Nanobody design against a halobacterial PIN domain protein

The nanobody covers a patch of the target, a PIN domain-containing protein from Halobacteria, where the end of a helix lies beside an exposed strand. Nonpolar side chains fill the middle of the patch, and acidic ones sit around its rim. All structures here are models, and the effects on binding are computed estimates that no experiment has checked.

Target sequence: MSRYTADGVAMARYLIDRLPPAVDELFERAEQGIDVIEAPTVTVSEAIWTTVNKKEIAGVTVDTTPNAVLRGLVNDGPVQIAPADEQDLAVAGSLIDHYTLHDALLIANHRVRGTEAVITKDEAFASEATVWR

Starting nanobody sequence: QVQLQESGGGLVQAGGSLRLSCAASGIDFRIVAAAWYRQTPGKQRERIAIISISGRTDYVDSVKGRFTISRDDAKNTMYLQMNSLIPEDTAVYYCNLIRRFRGLNLHFWGRGTQVTVSS

This is the structural model for those sequences.
Amino acid sequence: MSRYTADGVAMARYLIDRLPPAVDELFERAEQGIDVIEAPTVTVSEAIWTTVNKKEIAGVTVDTTPNAVLRGLVNDGPVQIAPADEQDLAVAGSLIDHYTLHDALLIANHRVRGTEAVITKDEAFASEATVWR
Amino acid sequence: QVQLQESGGGLVQAGGSLRLSCAASGIDFRIVAAAWYRQTPGKQRERIAIISISGRTDYVDSVKGRFTISRDDAKNTMYLQMNSLIPEDTAVYYCNLIRRFRGLNLHFWGRGTQVTVSS
Repeated sequence: MSRYTADGVAMARYLIDRLPPAVDELFERAEQGIDVIEAPTVTVSEAIWTTVNKKEIAGVTVDTTPNAVLRGLVNDGPVQIAPADEQDLAVAGSLIDHYTLHDALLIANHRVRGTEAVITKDEAFASEATVWR
Repeated sequence: QVQLQESGGGLVQAGGSLRLSCAASGIDFRIVAAAWYRQTPGKQRERIAIISISGRTDYVDSVKGRFTISRDDAKNTMYLQMNSLIPEDTAVYYCNLIRRFRGLNLHFWGRGTQVTVSS
């Protein structure tokens, strides 16, 4: 059983069927309970914001509500919310010279939770194990 | 990926008929609802007909009894039969497919086809 930390773009792409094949397989395995996909509150919030407020994501026009997004990701979907705590904040604080606050919180959550990799298309995370293929 | 191509537009005299087609690739028609929209210059695009996955249809009042939406899922194509055309039907007509996926409505649009009805 492998555990992964998802960013907001990955979760938005999951909802609209626009994941690369290897990431799509990770989400499918998480739906089957074989692997675990976690996300900190900040990236879940980003996924909600993006899918509700952007007119187009990856070539797809999306019509949805915040509750439908949360249900699709968490209640009926494979994502487990991993809330940040004070340890997350301390680790994020050590990262702010290199990353935005949002990315620092994502990386901190990944490290504190001990997940195998961050699911992200952002190559700026070169110091972390990442998955986007 | 998903591509939609409208055809069948053109110039027609009032009282005439046209049949619009929308052919789709990269998406399975069996999982989508389909709709026709139209737009005149300076106005918002309006939905004039919709056909559900199960084949149930709905129309705006201005086209009821004159227009018929239909679908052929084996050909990944939907149609709009337009009868008794009037100059007010002059517009660009757009194909729209709606896929319900993971609780969201995902919309795909064609480029549009011009219909001009002369008096």

Residues are numbered sequentially along each chain, without an antibody numbering scheme. The starting nanobody binds in the model through its CDR3 loop. Its Arg99, Phe101 and Arg102 face the target's helix end, Tyr14 to Ile16, and the acidic Asp17 and Glu31. Its residues 104 to 108 run along the target strand from Val60 to Asp63. Each design is made from the running best and compared with it.

Changing the binder's arginine 102 to tyrosine is expected to hurt. In the starting design, this arginine lies against the target's Tyr14 and Leu15, hydrogen bonds to Tyr14, including its backbone, and forms a salt bridge with Glu31. Tyrosine has no positive charge to offer Glu31, which may be why the variant cannot be placed reliably on the target.

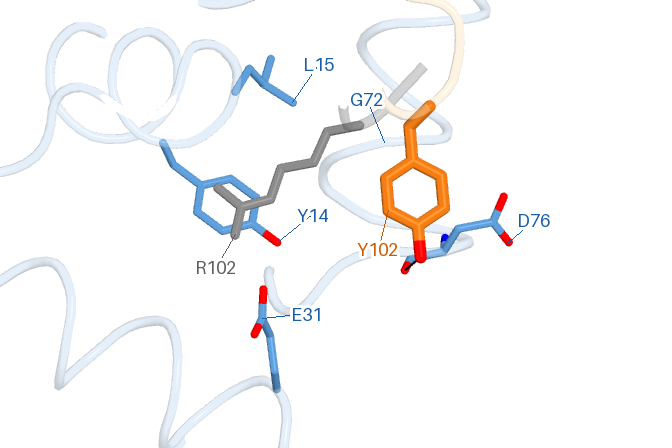
Arginine 102 to tyrosine near the target's Tyr14, Leu15 and Glu31, with the old side chain gray, the new one orange and target residues blue. Each close-up shows one of several predicted models, with close polar atoms joined by dashes; the description keeps to bonds found in a majority of the models.

With asparagine 105 changed to glutamate, the design scores about level with the running best. Binder residue 105 holds the target's Asp63 through a hydrogen bond between backbones, and glutamate keeps it. The new side chain brings a like charge close to Asp63, apparently at little cost. The starting design stays in place.

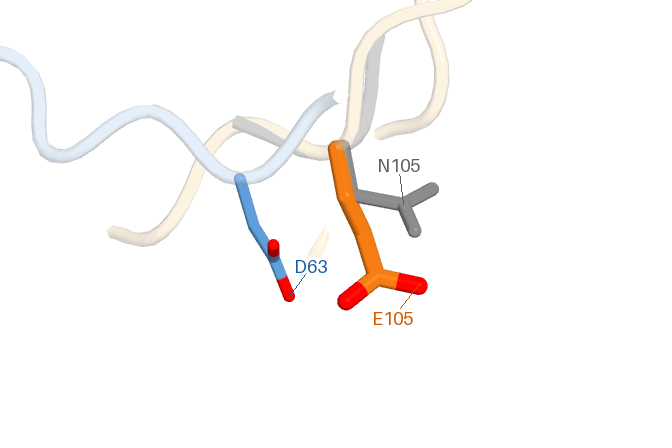
Asparagine 105 to glutamate, beside the target's Asp63.

Arginine 99 to serine underperforms by a wide margin in silico. The binder's arginine forms a salt bridge with Asp17, in the loop just past the target helix. With serine, the model finds no dependable binding position. Both charge and bulk are removed, so this design cannot show which loss matters.

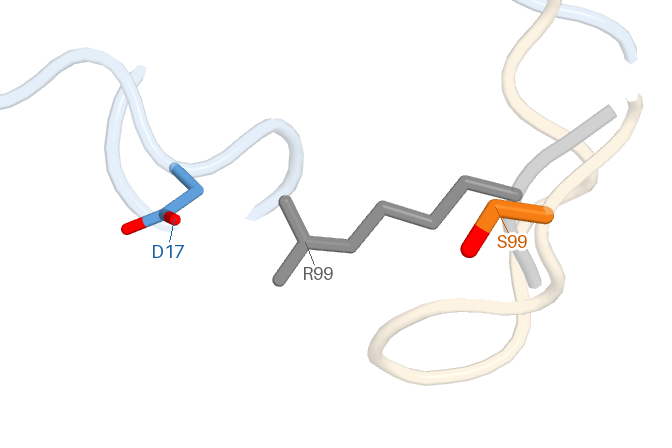
Arginine 99 to serine, with the target's Asp17.

Arginine 99 to valine scores below the running best. Valine also gives up the salt bridge to the target's Asp17, and the modelled placement is again uncertain. The drop is smaller than with serine, hinting that side-chain size or nonpolar surface counts for something here.

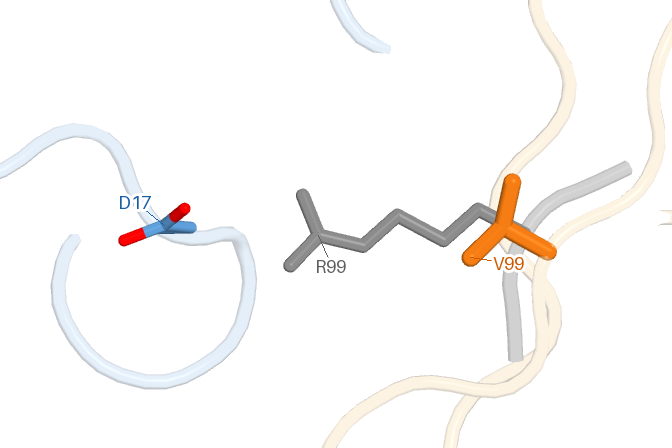
Arginine 99 to valine, with the target's Asp17.

Together, arginine 102 to methionine and histidine 107 to asparagine are expected to hurt badly. Methionine is long like arginine but cannot form a salt bridge with the target's Glu31. The binder's His107 rests against the target's Thr61 and pairs with it backbone to backbone, a bond asparagine could in principle keep. No trustworthy complex emerges, and the loss cannot be assigned to either change alone.

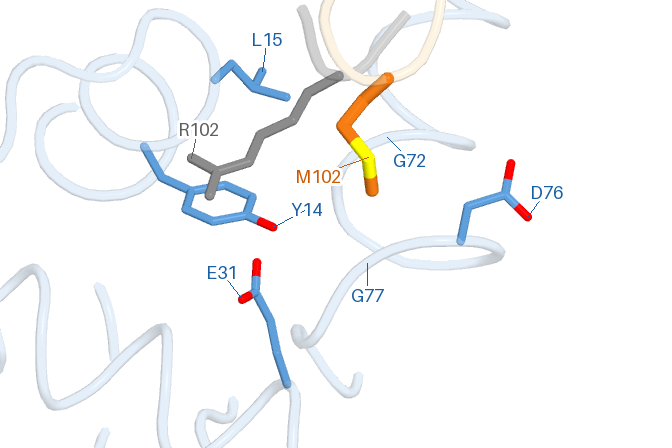
Arginine 102 to methionine, near the target's Tyr14, Leu15 and Glu31.

Phenylalanine 101 to leucine makes little predicted difference. The binder's ring spreads across the target's Leu15, Ile16 and Asp17, whereas leucine keeps only the contact with Ile16. A smaller nonpolar side chain seems sufficient, though with nothing gained, the running best keeps phenylalanine.

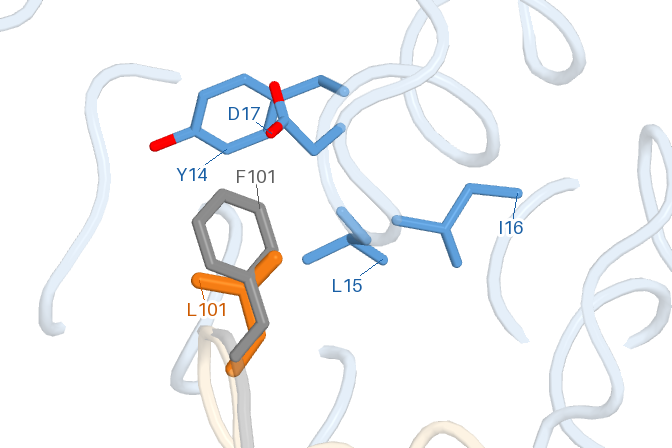
Phenylalanine 101 to leucine, against the target's Tyr14 to Asp17.

A design with asparagine 105 changed to arginine roughly ties the running best. The backbone bond to the target's Asp63 remains, and the arginine now leans on that aspartate and forms a salt bridge with it. Since neither a positive nor a negative charge shifts the outcome, the backbone probably does most of the work at this position. The change is not kept.

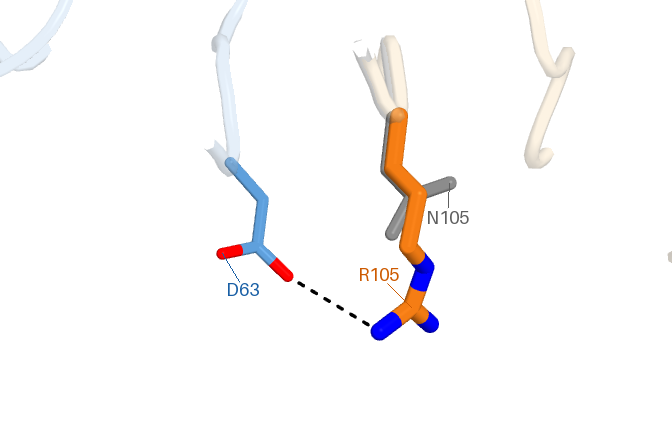
Asparagine 105 to arginine, beside the target's Asp63.

Arginine 102 to lysine underperforms in silico. Lysine preserves the positive charge, yet the binder has no well-supported position on the target. Arginine's flat guanidinium group can donate hydrogen bonds in several directions, and a lysine amine may be unable to serve the target's Tyr14 and Glu31 at once.

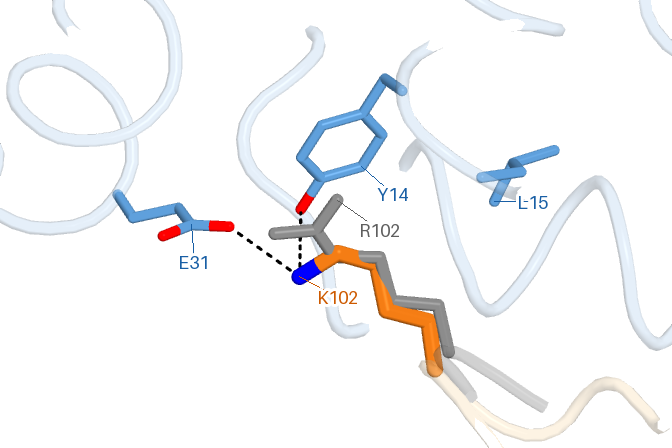
Arginine 102 to lysine, near the target's Tyr14, Leu15 and Glu31.

Changing leucine 104 to lysine puts the design far below the running best. The binder's leucine nestles among the target's Leu15, Val62 and Thr64, between helix and strand. The lysine variant gives no reliable complex, plausibly because a charged group would have to shed water to enter this largely nonpolar spot.

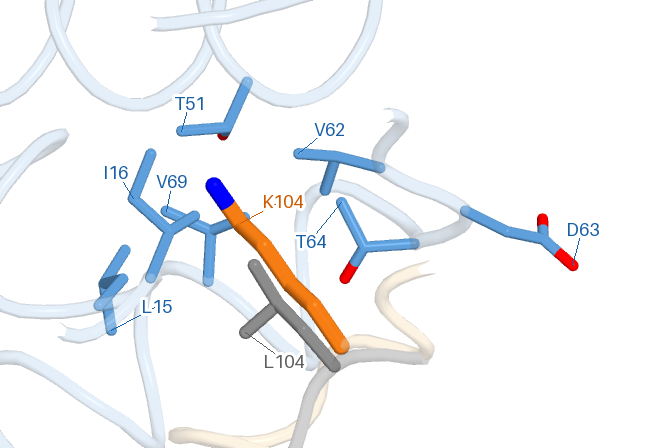
Leucine 104 to lysine, laid onto the earlier design's pose, among the target's Leu15, Val62 and Thr64.

Asparagine 105 to isoleucine, combined with phenylalanine 108 to asparagine, outperforms the running best in silico. Isoleucine retains the backbone bond to the target's Asp63. The binder's Phe108 lay against the target's Val60, while the smaller asparagine only grazes Arg18, Gly59 and Val60.

New contacts appear in the binder's framework: Gln1 rests on the target's Arg18, the backbone of Val2 hydrogen bonds to that same arginine, and Trp109 hydrogen bonds to the target's Thr61. Removing the ring may let the framework approach, or the branched isoleucine may favor a strand shape, but the two changes are not tested separately. Both carry forward in the new running best.

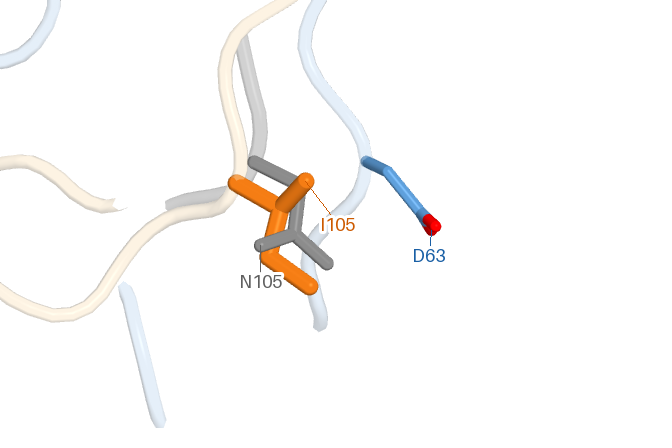
Asparagine 105 to isoleucine, beside the target's Asp63.

Leucine 104 to alanine is expected to be about neutral. Alanine loses the leucine's close fit with the target's Leu15, Val62 and Thr64, and just brushes Val62, Asp63 and Thr64. The binder's Gly103 gains a backbone hydrogen bond to Thr64, while its Val2 loses the one to Arg18. Set beside lysine, this suggests that the spot tolerates lost bulk more readily than a long, charged side chain. Leucine stays.

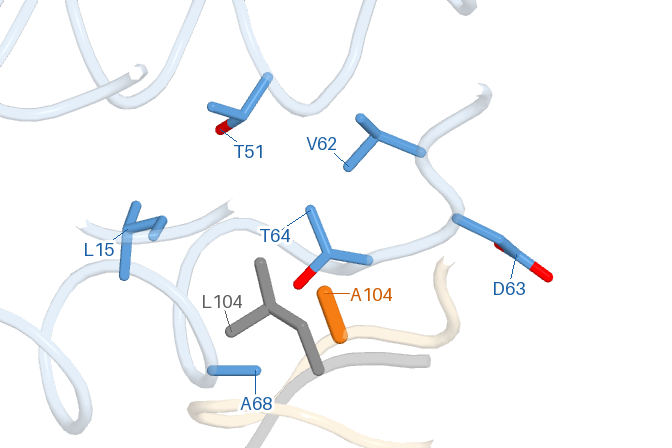
Leucine 104 to alanine, among the target's Leu15, Val62, Asp63 and Thr64.

The pair isoleucine 105 to leucine and leucine 106 to phenylalanine scores far below the running best. Binder residue 105 supplies the backbone bond to Asp63, and Leu106 fits among the target's Ile16, Val60 and Val62. The variant's placement is too uncertain to read contacts from. Crowding by the larger ring is a reasonable suspicion, given how tolerant position 105 has been, but neither change is isolated.

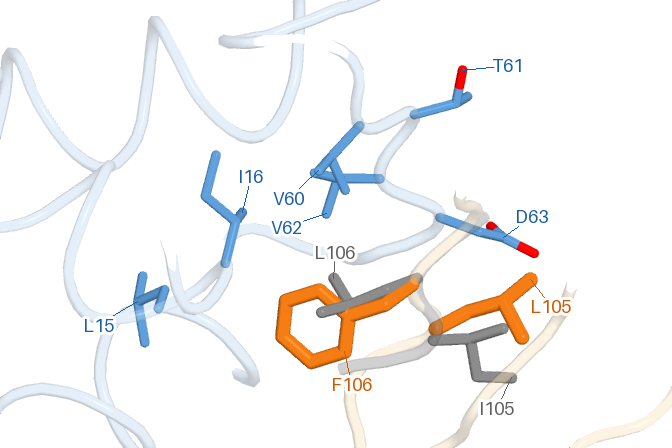
Leucine 106 to phenylalanine and isoleucine 105 to leucine, laid onto the earlier design's pose, by the target's Ile16 and Val60 to Asp63.

Asparagine 108 to valine is expected to help, and it becomes part of the running best. Like asparagine, valine makes only glancing contact with the target's Arg18, Gly59 and Val60, so local contacts do not explain the gain. Elsewhere, the binder's Gln1 meets Asp17, its framework Arg45 forms a salt bridge with Glu56, and its Leu104 reaches the target's helical Ala68. Valine favors extended backbones and may help seat this stretch along the target strand.

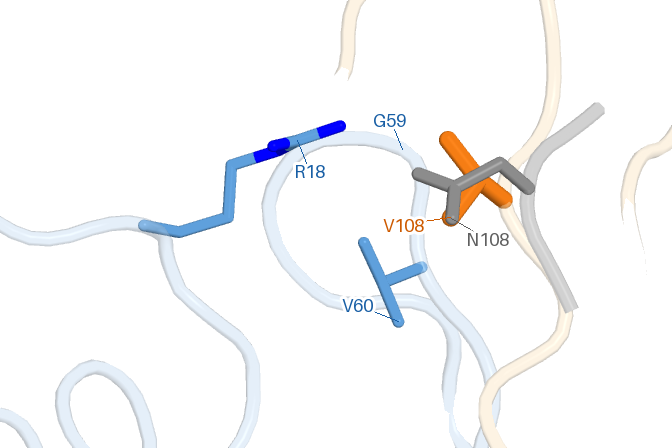
Asparagine 108 to valine, near the target's Arg18, Gly59 and Val60.

Arginine 102 to threonine with isoleucine 105 to serine underperforms heavily in silico. Threonine is too short and lacks the charge to replace the arginine's links to the target's Tyr14 and Glu31. Serine could still offer its backbone to Asp63, but no credible complex is available to check. Earlier single changes make position 102 the likelier cause, without clearing the serine.

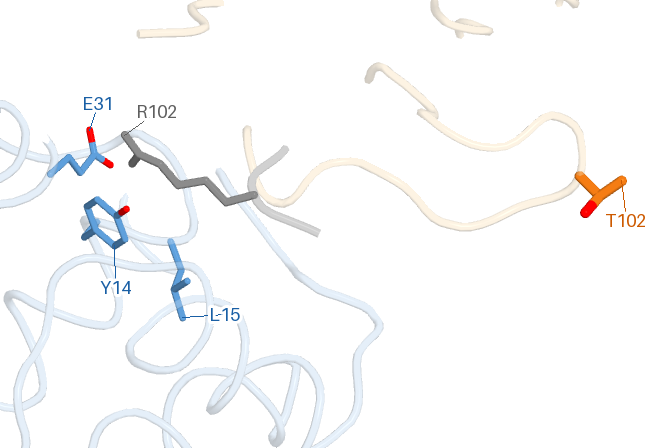
Arginine 102 to threonine, laid onto the earlier design's pose, near the target's Tyr14, Leu15 and Glu31.

On its own, arginine 102 to tryptophan scores far below the running best. Tryptophan is large and can donate a hydrogen bond, but it is rigid and uncharged, and the model cannot settle on a placement. Bulk appears to be no substitute for the arginine's reach to the target's Tyr14 backbone and Glu31.

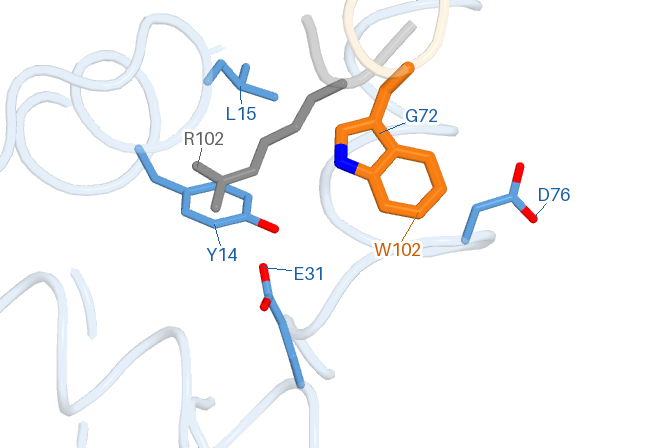
Arginine 102 to tryptophan, near the target's Tyr14, Leu15 and Glu31.

Phenylalanine 101 to glycine is expected to hurt severely. It removes the side chain covering the target's Leu15, Ile16 and Asp17, and the binding position becomes unreliable. As leucine was tolerated, the likely need is for some nonpolar cover, although glycine may also make the loop too flexible.

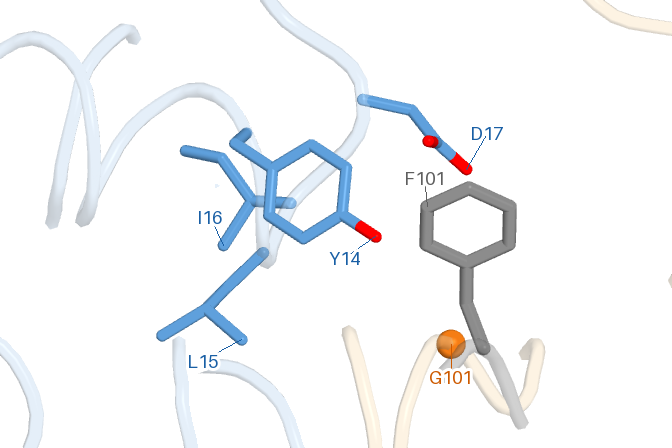
Phenylalanine 101 to glycine, against the target's Tyr14 to Asp17.

Changing arginine 99 to tyrosine lifts the design above the running best, which it replaces. The salt bridge to the target's Asp17 disappears, and tyrosine has no lasting contact with the target. The binder's Ile105 now lies against Asp63, while its Phe101 loses contact with Ile16 and its Leu104 with Ala68.

These shifts do not account for the improvement, but the salt bridge is dispensable in this design. A large side chain at 99 may support the loop's shape, which would fit the poor results for serine and valine, although those were tried before positions 105 and 108 changed.

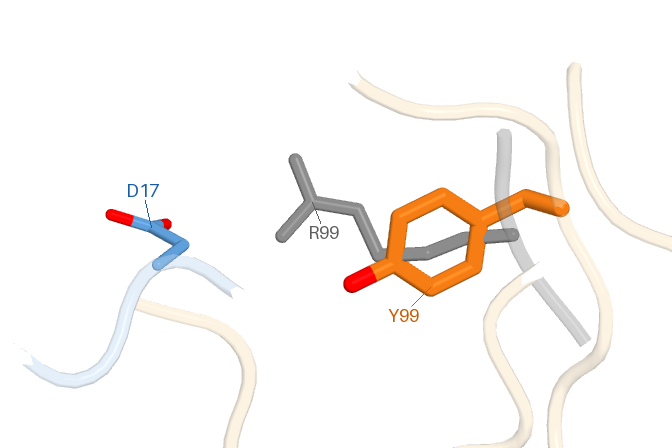
Arginine 99 to tyrosine, with the target's Asp17.

Made again with Tyr99 present, phenylalanine 101 to glycine underperforms by a large margin in silico. The binder's ring here covers the target's Leu15 and Asp17, and without it the model again finds no convincing complex. Even this reduced contact, or the restraint the residue puts on the loop, seems to matter.

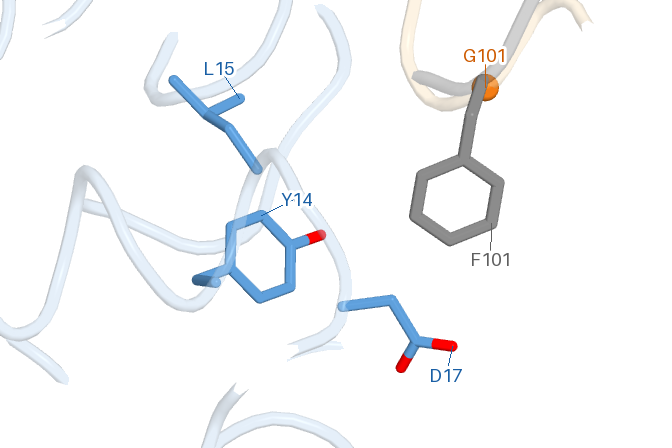
Phenylalanine 101 to glycine, by the target's Tyr14, Leu15 and Asp17.

The best design overall carries arginine 99 to tyrosine, asparagine 105 to isoleucine and phenylalanine 108 to valine, the last by way of asparagine. It scores far above the starting nanobody, and its interface is predicted with confidence.

Final nanobody sequence: QVQLQESGGGLVQAGGSLRLSCAASGIDFRIVAAAWYRQTPGKQRERIAIISISGRTDYVDSVKGRFTISRDDAKNTMYLQMNSLIPEDTAVYYCNLIYRFRGLILHVWGRGTQVTVSS

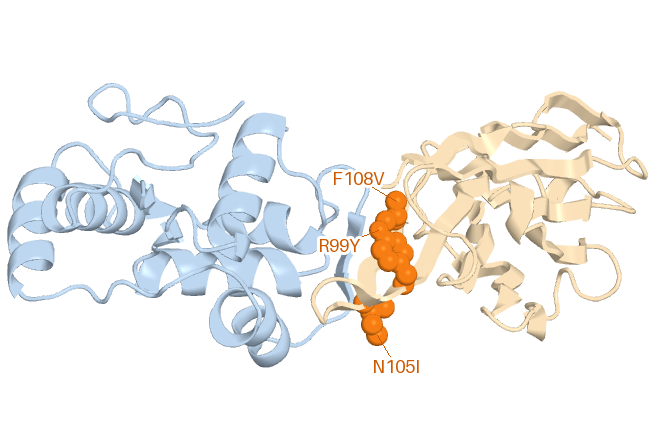
The whole final complex, with the target pale blue, the binder pale orange and side chains that differ from the start as orange spheres.

The predictions favor a binder that pairs with the target's exposed strand while gripping the helix end beside it. In the final model, the binder's Ile105, His107 and Trp109 form backbone hydrogen bonds with the target's Asp63, Thr61 and Gly59. The binder's Leu104 and Leu106 cover the nonpolar surface of Leu15, Ile16, Val60 and Val62, and its Val108 rests on Val60. The framework widens the footprint, with Gln1 and Val2 at the target's Asp17 to Leu19 loop and Arg45 paired with Glu56.

Among binder side chains, the predictions most clearly favor arginine at 102, facing the target's Tyr14 and Glu31; every design that replaces it does worse, even with lysine. They favor a sizeable nonpolar residue at 101, an uncharged one such as leucine or alanine at 104, and valine over asparagine at 108. Position 105 accepts either charge without benefit, and 99 does best with tyrosine, which needs no direct target contact. The choices to avoid are glycine at 101, lysine at 104, small residues at 99 and, less certainly, phenylalanine in place of leucine at 106.